# Point mutations in a nanobody against a GNAT family acetyltransferase

The starting design is a 123-residue nanobody modelled against a GNAT family acetyltransferase from Pseudomonadota, with CDR2 on a helical surface and CDR3 along a strand. All structures and outcomes here are computed, not measured.

Target sequence: MLQRTPLATEAMYLMMRRVFADMGYRRYEWKCDALNAPSRAAATRLGFQFEGIFRQALVYKGRNRDTAWFSIIDAEWPALQTAFEKWLAPENFDKDGQQIRRLADFR

Starting design: EVQLVESGGGLVQPGGSLRLSCAASGFTFSDYSMSWVRQAPGKGLEWIGTIFVMGATLYNPSLKSLVTISRDNSKNTLYLQMNSLRAEDTATYYCAATPANTITLSPGDLPYWGQGTTVTVSS

Backbone model:
């Protein structure tokens, strides 16, 4: 489960940085059950753009499941990288460890 | 063809330790994130943790004190070390692989799976 914690956010940042900067990928994908609101919110928070719903992509427990697709492309990564680095900076956290500004506020 | 083969399961006494292995072939192992998932008899899938291509790990918080995930890219092998095992840890343990550039959060949506190895914790 991807949480909004600094640790979880930093892990995602490092993964994205490796994928785009070191491995040279042009696209990073996020997919989840279309009804999974927390997962869709997490994708949006991390800067993924919604691409669409694959209708009836899976059958689960006797019901059709739709898949929501999101992505980040290489052209978007430099701005996202800057936002992650500003969000993760020590000055963005108060004495109780709470963020001062949200990740989306840096984009 | 992607192949993942788990091994190392078996019977272990409560309080014991066990190390599971997952041998991978048919893909560039170092380009994949690897996960462990378990399924106790009659229960749903429970995500244990994921080790990413750069070596960072994320664990299910309820299991973090009991498990350590590691990988050896030179041997194309994923490992799960489990300690202080209890009867509720009895399950089939699966490894799964995800391309580095894909996030899939549900265990049921992980794209490549092994067939599992069974761990039984019983006195």

Numbering is sequential along each chain and follows no antibody scheme. Residues belong to the binder unless marked as the target's.

In CDR2, F52, V53 and M54 gather around target M15, while D31 in CDR1 and A100 in CDR3 rest on target M23. N101 and I103 form backbone hydrogen bonds with the strand carrying target E29 and K31. L105 meets target L2, and D109 forms a salt bridge with target R65. Each variant is compared with the template, the best design so far.

## 1. D31->S

D31 lies against helical target M23. With D31->S, predicted affinity is retained. Serine only grazes the methionine, suggesting that this contact contributes little. The template stays.

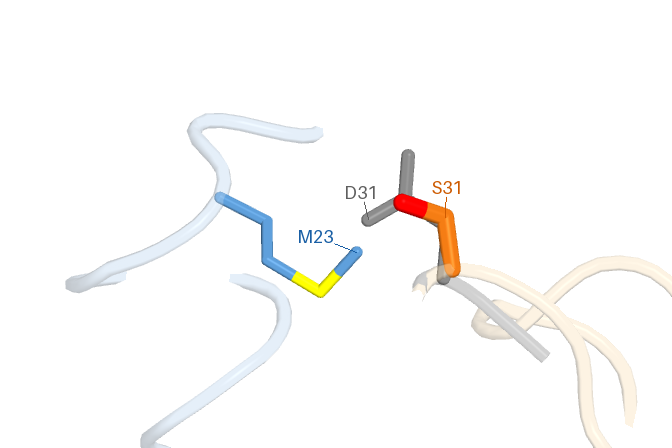
D31->S beside target M23, with the old side chain gray, the new one orange and target residues blue. These views use one predicted model apiece and draw its polar contacts as dashes; the text goes by what most predictions agree on, which may be fewer bonds.

## 2. A100->Y

A100 also rests on target M23. The short version for A100->Y: likely far worse binding. The variant cannot be docked with confidence, so its contacts are unknown. A site that fits a methyl group may lack room for a ring.

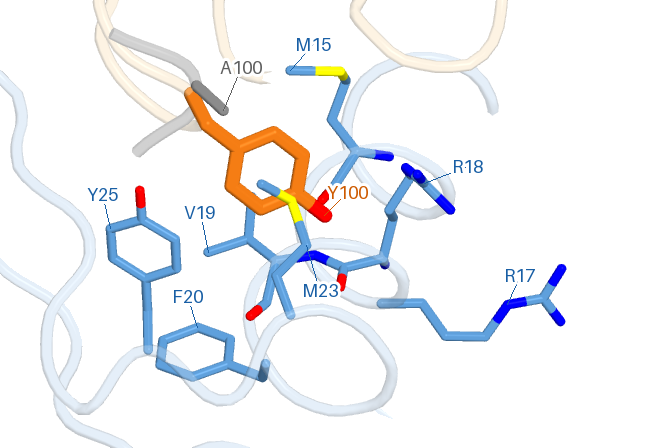
A100->Y overlaid on the template's pose, near target V19, M23 and Y25.

## 3. D109->N

D109 in CDR3 pairs with target R65. The D109->N mutant should bind far less avidly than the template. No reliable pose emerges. Asparagine keeps roughly the shape of aspartate but loses its charge, which points to the salt bridge as important.

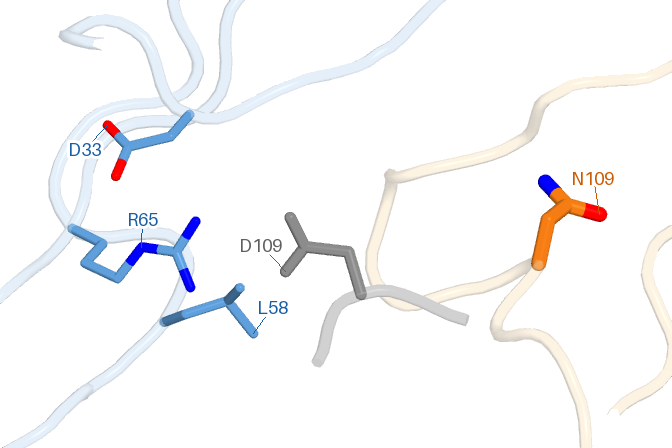
D109->N overlaid on the template's pose, near target D33, L58 and R65.

## 4. L105->W

L105 in CDR3 touches target L2, in a loop. With L105->W, the complex is predicted to hold as before. Tryptophan keeps that contact and reaches target W30 and C32, so there appears to be room, but the added contacts bring no clear gain. Leucine stays.

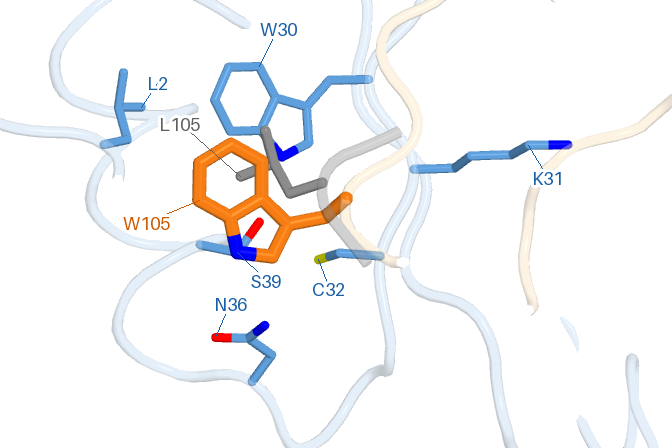
L105->W near target L2, W30 and C32.

## 5. M54->G

M54 in CDR2 lies across helical target L14, M15 and R18. As far as predicted binding goes, M54->G is severely detrimental. The binder's placement becomes uncertain, plausibly because removing the side chain strips away hydrophobic packing and loosens the loop.

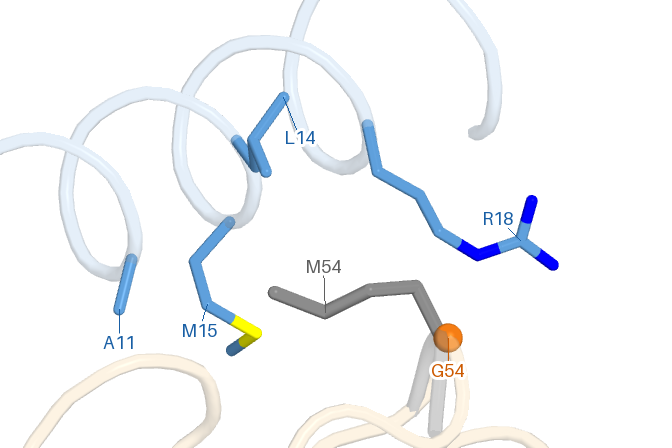
M54->G overlaid on the template's pose, near target A11, L14, M15 and R18.

## 6. N101->G

N101 in CDR3 touches target Y25 and Y28 and hydrogen-bonds to the backbone of target R27 and E29. With N101->G, computed affinity is retained. Of these contacts only the backbone bond to target E29 survives, while F52 gains target M12 and T102 gains target K31. The main chain seems to matter most here. The template keeps asparagine.

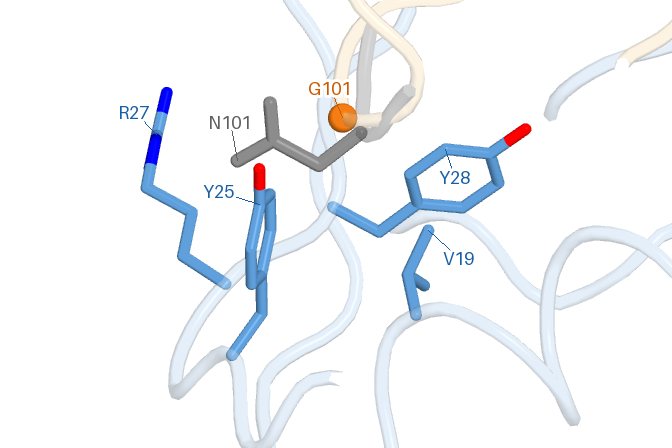
N101->G near target Y25, R27 and Y28.

## 7. S106->D

S106 in CDR3 has no steady contact with the target. The short version for S106->D: likely better binding. Aspartate forms a salt bridge with target R65, already the partner of D109, and probably improves the charge match there. This variant becomes the template.

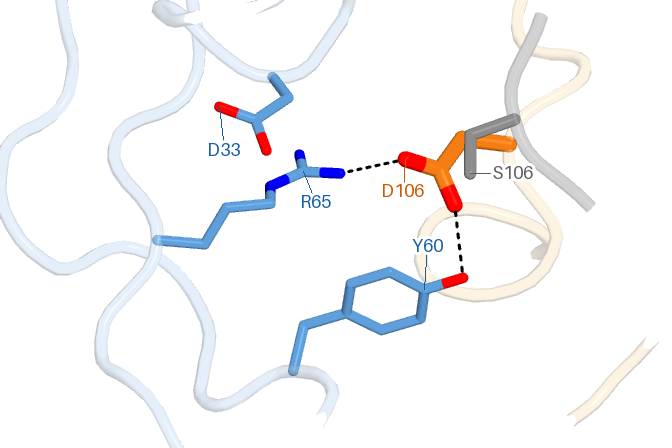
S106->D near target D33, Y60 and R65.

## 8. T102->I

T102 in CDR3 lies against target E29 and hydrogen-bonds to it. The T102->I mutant should bind about as the template does. Isoleucine keeps the packing without the bond, and D31 gains a salt bridge with target R18. The hydroxyl may be dispensable, or its loss offset. Threonine stays.

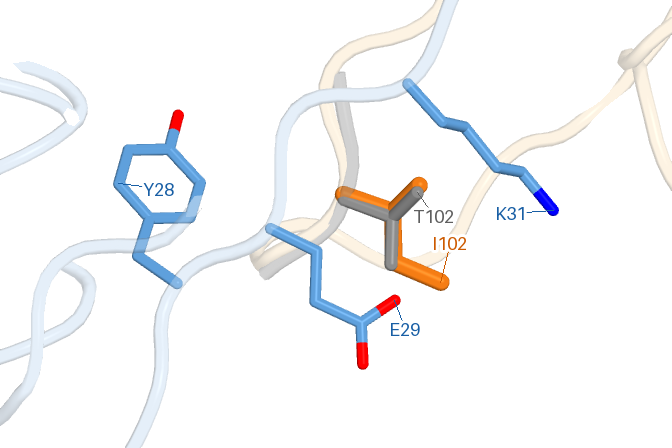
T102->I near target Y28, E29 and K31.

## 9. P107->N

P107 in CDR3 only brushes target Y60. Owing to P107->N, the complex is predicted to weaken sharply. No dependable pose is found. So slight a contact hardly explains the loss; proline's rigid ring may instead hold the loop in shape.

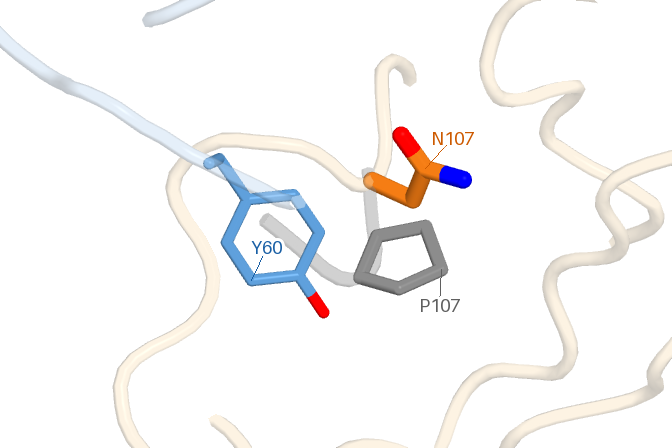
P107->N beside target Y60.

## 10. P107->K

The same proline, at the edge of target Y60, becomes lysine. For predicted binding, P107->K is detrimental. Lysine finds no lasting partner, although L105, D106 and D109 gain contacts with target L2, D33 and L58, respectively. This again suggests a structural role for proline.

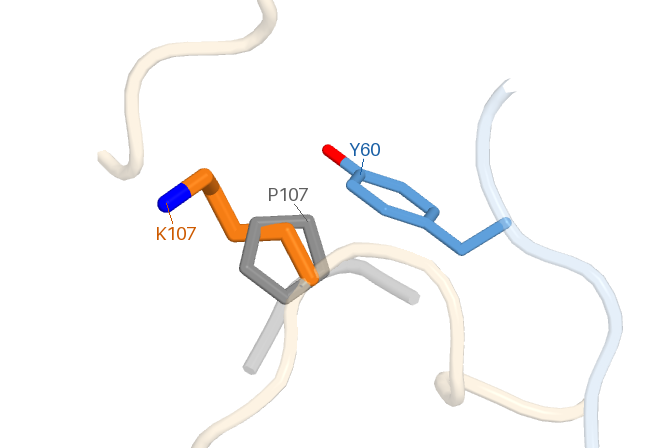
P107->K beside target Y60.

## 11. N101->G

N101 still touches target Y25 and Y28 and bonds to target R27 and E29, now in a template carrying D106. With N101->G, predicted affinity is again retained. Glycine keeps only the backbone bond to target E29. A56, L58 and T102 gain contacts while D106 loses its salt bridge, changes that may balance. The template stays.

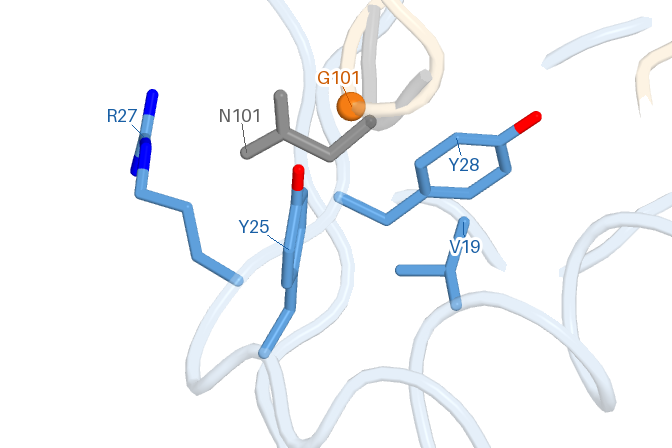
N101->G near target V19, Y25, R27 and Y28.

## 12. L105->F

In the current template, L105 touches target M1. The short version for L105->F: likely better binding. Phenylalanine settles against target L2 and W30, a hydrophobic pair that probably suits its ring. A56, L58 and P61 gain target A11, A8 and Q3, respectively, while N101 and I103 leave target Y28 and the bond to target R27 lapses. This variant becomes the template.

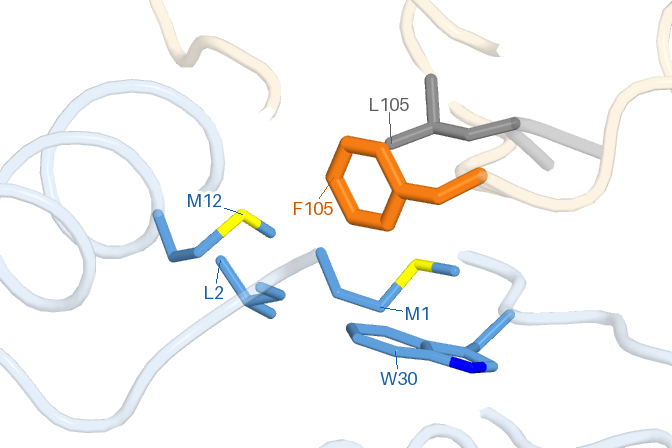
L105->F near target M1, L2, M12 and W30.

## 13. L58->F

Binder L58 in CDR2 contacts target L2, A8 and A11. The L58->F mutant should bind much as the template does. The ring keeps these partners and adds target M12, but A56 and P61 lose contacts as M54 and N101 gain some, perhaps an even trade. Leucine stays.

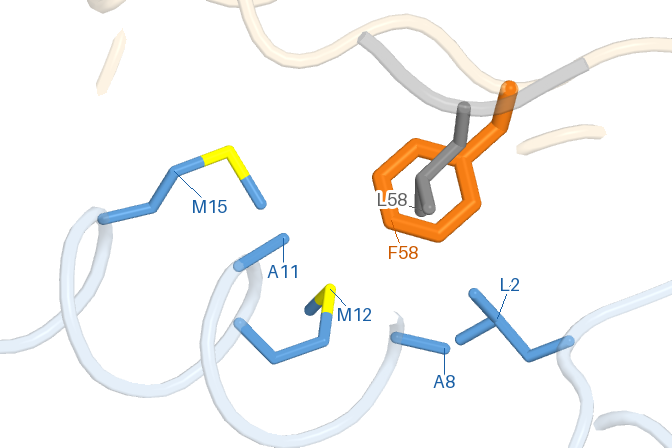
Binder L58->F near target L2, A8, A11 and M12.

## 14. F105->Y

F105 sits against target L2 and W30. Owing to F105->Y, the modelled complex weakens. Tyrosine keeps only target L2, and neighbouring T104 and D106 lose a bond to target K31 and packing against target C32, respectively. Since the larger tryptophan is tolerated in an earlier template, the hydroxyl is a likelier cause than bulk alone.

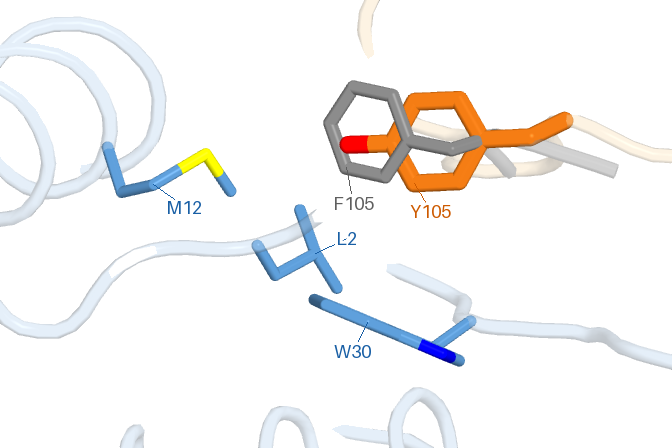
F105->Y near target L2, M12 and W30.

## 15. M54->D

M54 now covers target A11, L14 and M15. As far as predicted binding goes, M54->D is detrimental. Aspartate merely skims target L14, M15 and R18, forming no salt bridge with the arginine. A short, charged side chain seems ill suited to this largely nonpolar patch.

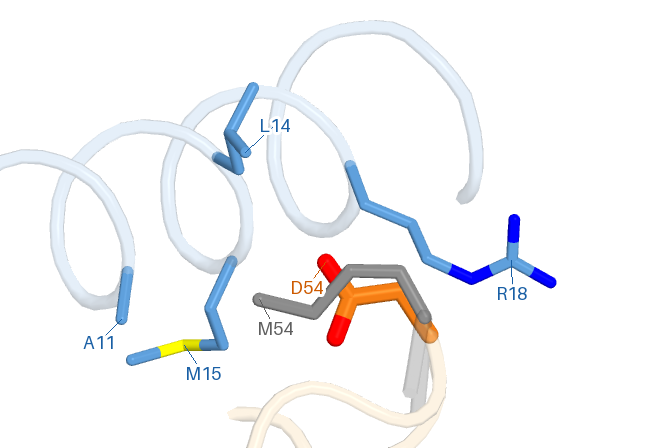
M54->D near target A11, L14, M15 and R18.

## 16. M54->W

The methionine on target A11, L14 and M15 becomes tryptophan. With M54->W, predicted affinity is greatly diminished. The ring contacts target L14 and R18 but misses target A11 and M15. D31 and A56 lose their packing, and D106 its salt bridge. The rigid indole probably cannot fit where flexible methionine does.

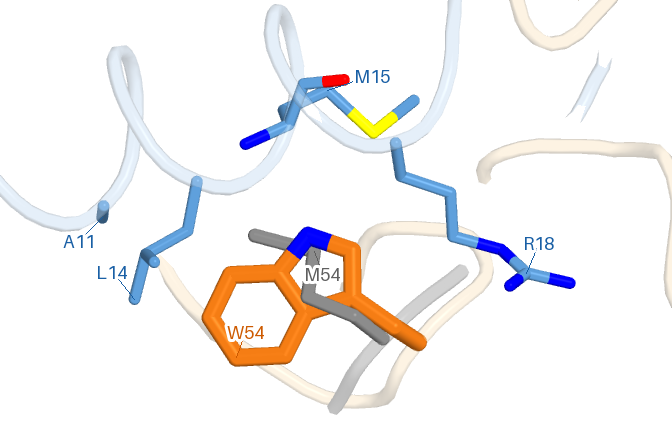
M54->W near target A11, L14, M15 and R18.

## 17. G108->E

G108 in CDR3 scarcely reaches target L58 and Y60. The short version for G108->E: likely better binding. Glutamate lies against target Y60 and R65 and forms a salt bridge with the arginine, while D106 loses its own. The new packing and pairing apparently outweigh that loss and the like charge of nearby target D33. This variant becomes the template.

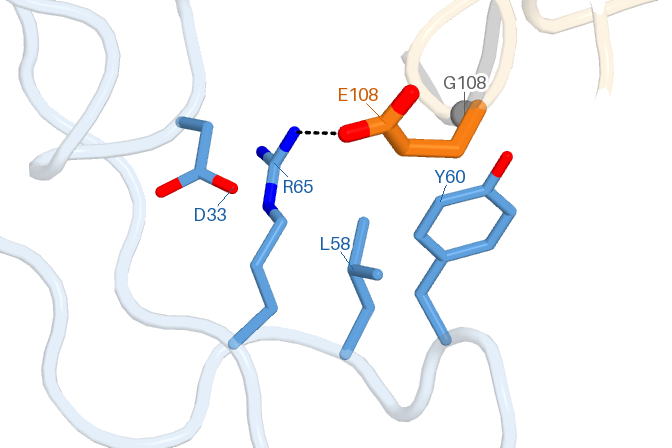
G108->E near target D33, L58, Y60 and R65.

## 18. A56->L

A56 in CDR2 faces helical target A11. The A56->L mutant should bind less avidly than the template. Leucine keeps that contact, but binder L58 loses target L2 and A8, and P61 loses target Q3. Although N101 and D106 regain interactions, the extra bulk may lift this edge of the binder away.

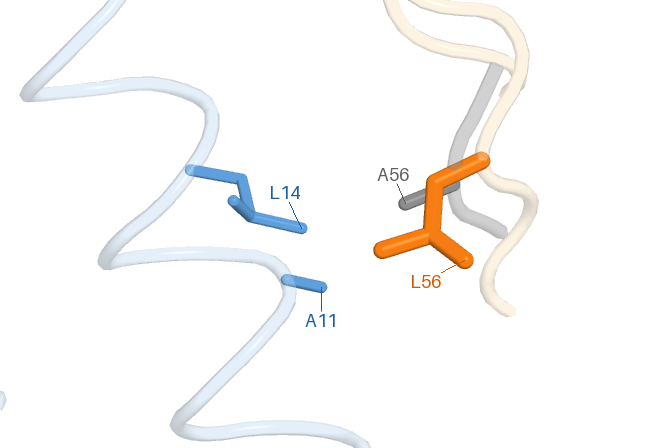
A56->L near target A11 and L14.

## 19. M54->D

With E108 in the template, M54 still covers target A11, L14 and M15. Owing to M54->D, the complex is again expected to weaken. Aspartate makes only glancing contact with target L14, M15 and R18, consistent with lost hydrophobic packing.

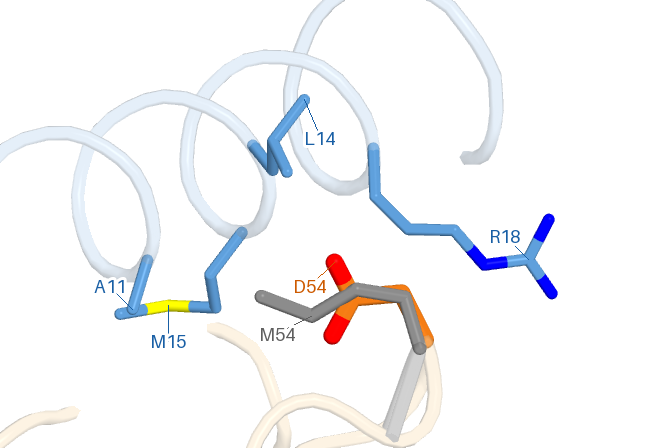
M54->D beside target A11, L14, M15 and R18.

## The final design and what the target favors

The best design carries L105->F + S106->D + G108->E and is predicted, with a confident interface, to bind far better than the start.

Final design: EVQLVESGGGLVQPGGSLRLSCAASGFTFSDYSMSWVRQAPGKGLEWIGTIFVMGATLYNPSLKSLVTISRDNSKNTLYLQMNSLRAEDTATYYCAATPANTITFDPEDLPYWGQGTTVTVSS

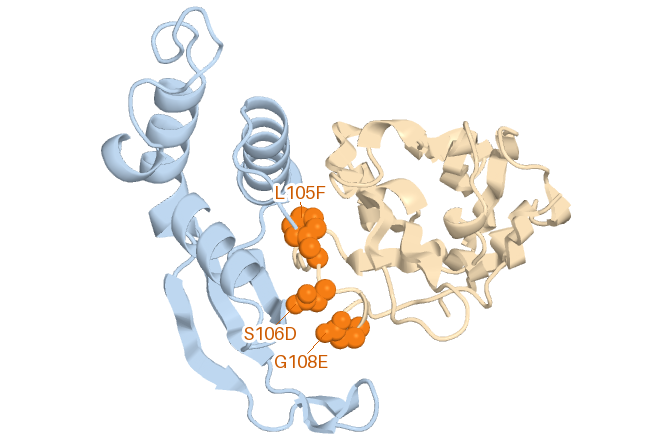
The final complex, with the target pale blue, the binder pale orange and side chains that differ from the start as orange spheres.

The predictions favor an acidic stretch of CDR3 near target R65. E108 and D109 form the final salt bridges, while D106 hydrogen-bonds to target N36 and the backbone of target D33. They also favor phenylalanine at 105, against target L2 and W30, and proline at 107, probably for loop shape. Along the target strand, N101 and I103 supply backbone pairing, and positions 101 and 102 tolerate the substitutions tried.

On the helical surface, the predictions favor flexible, nonpolar methionine at 54 and small side chains at 56 and 100. They disfavor glycine, aspartate or tryptophan at 54, bulk at 56 or 100, tyrosine at 105, replacing P107 and neutralizing D109.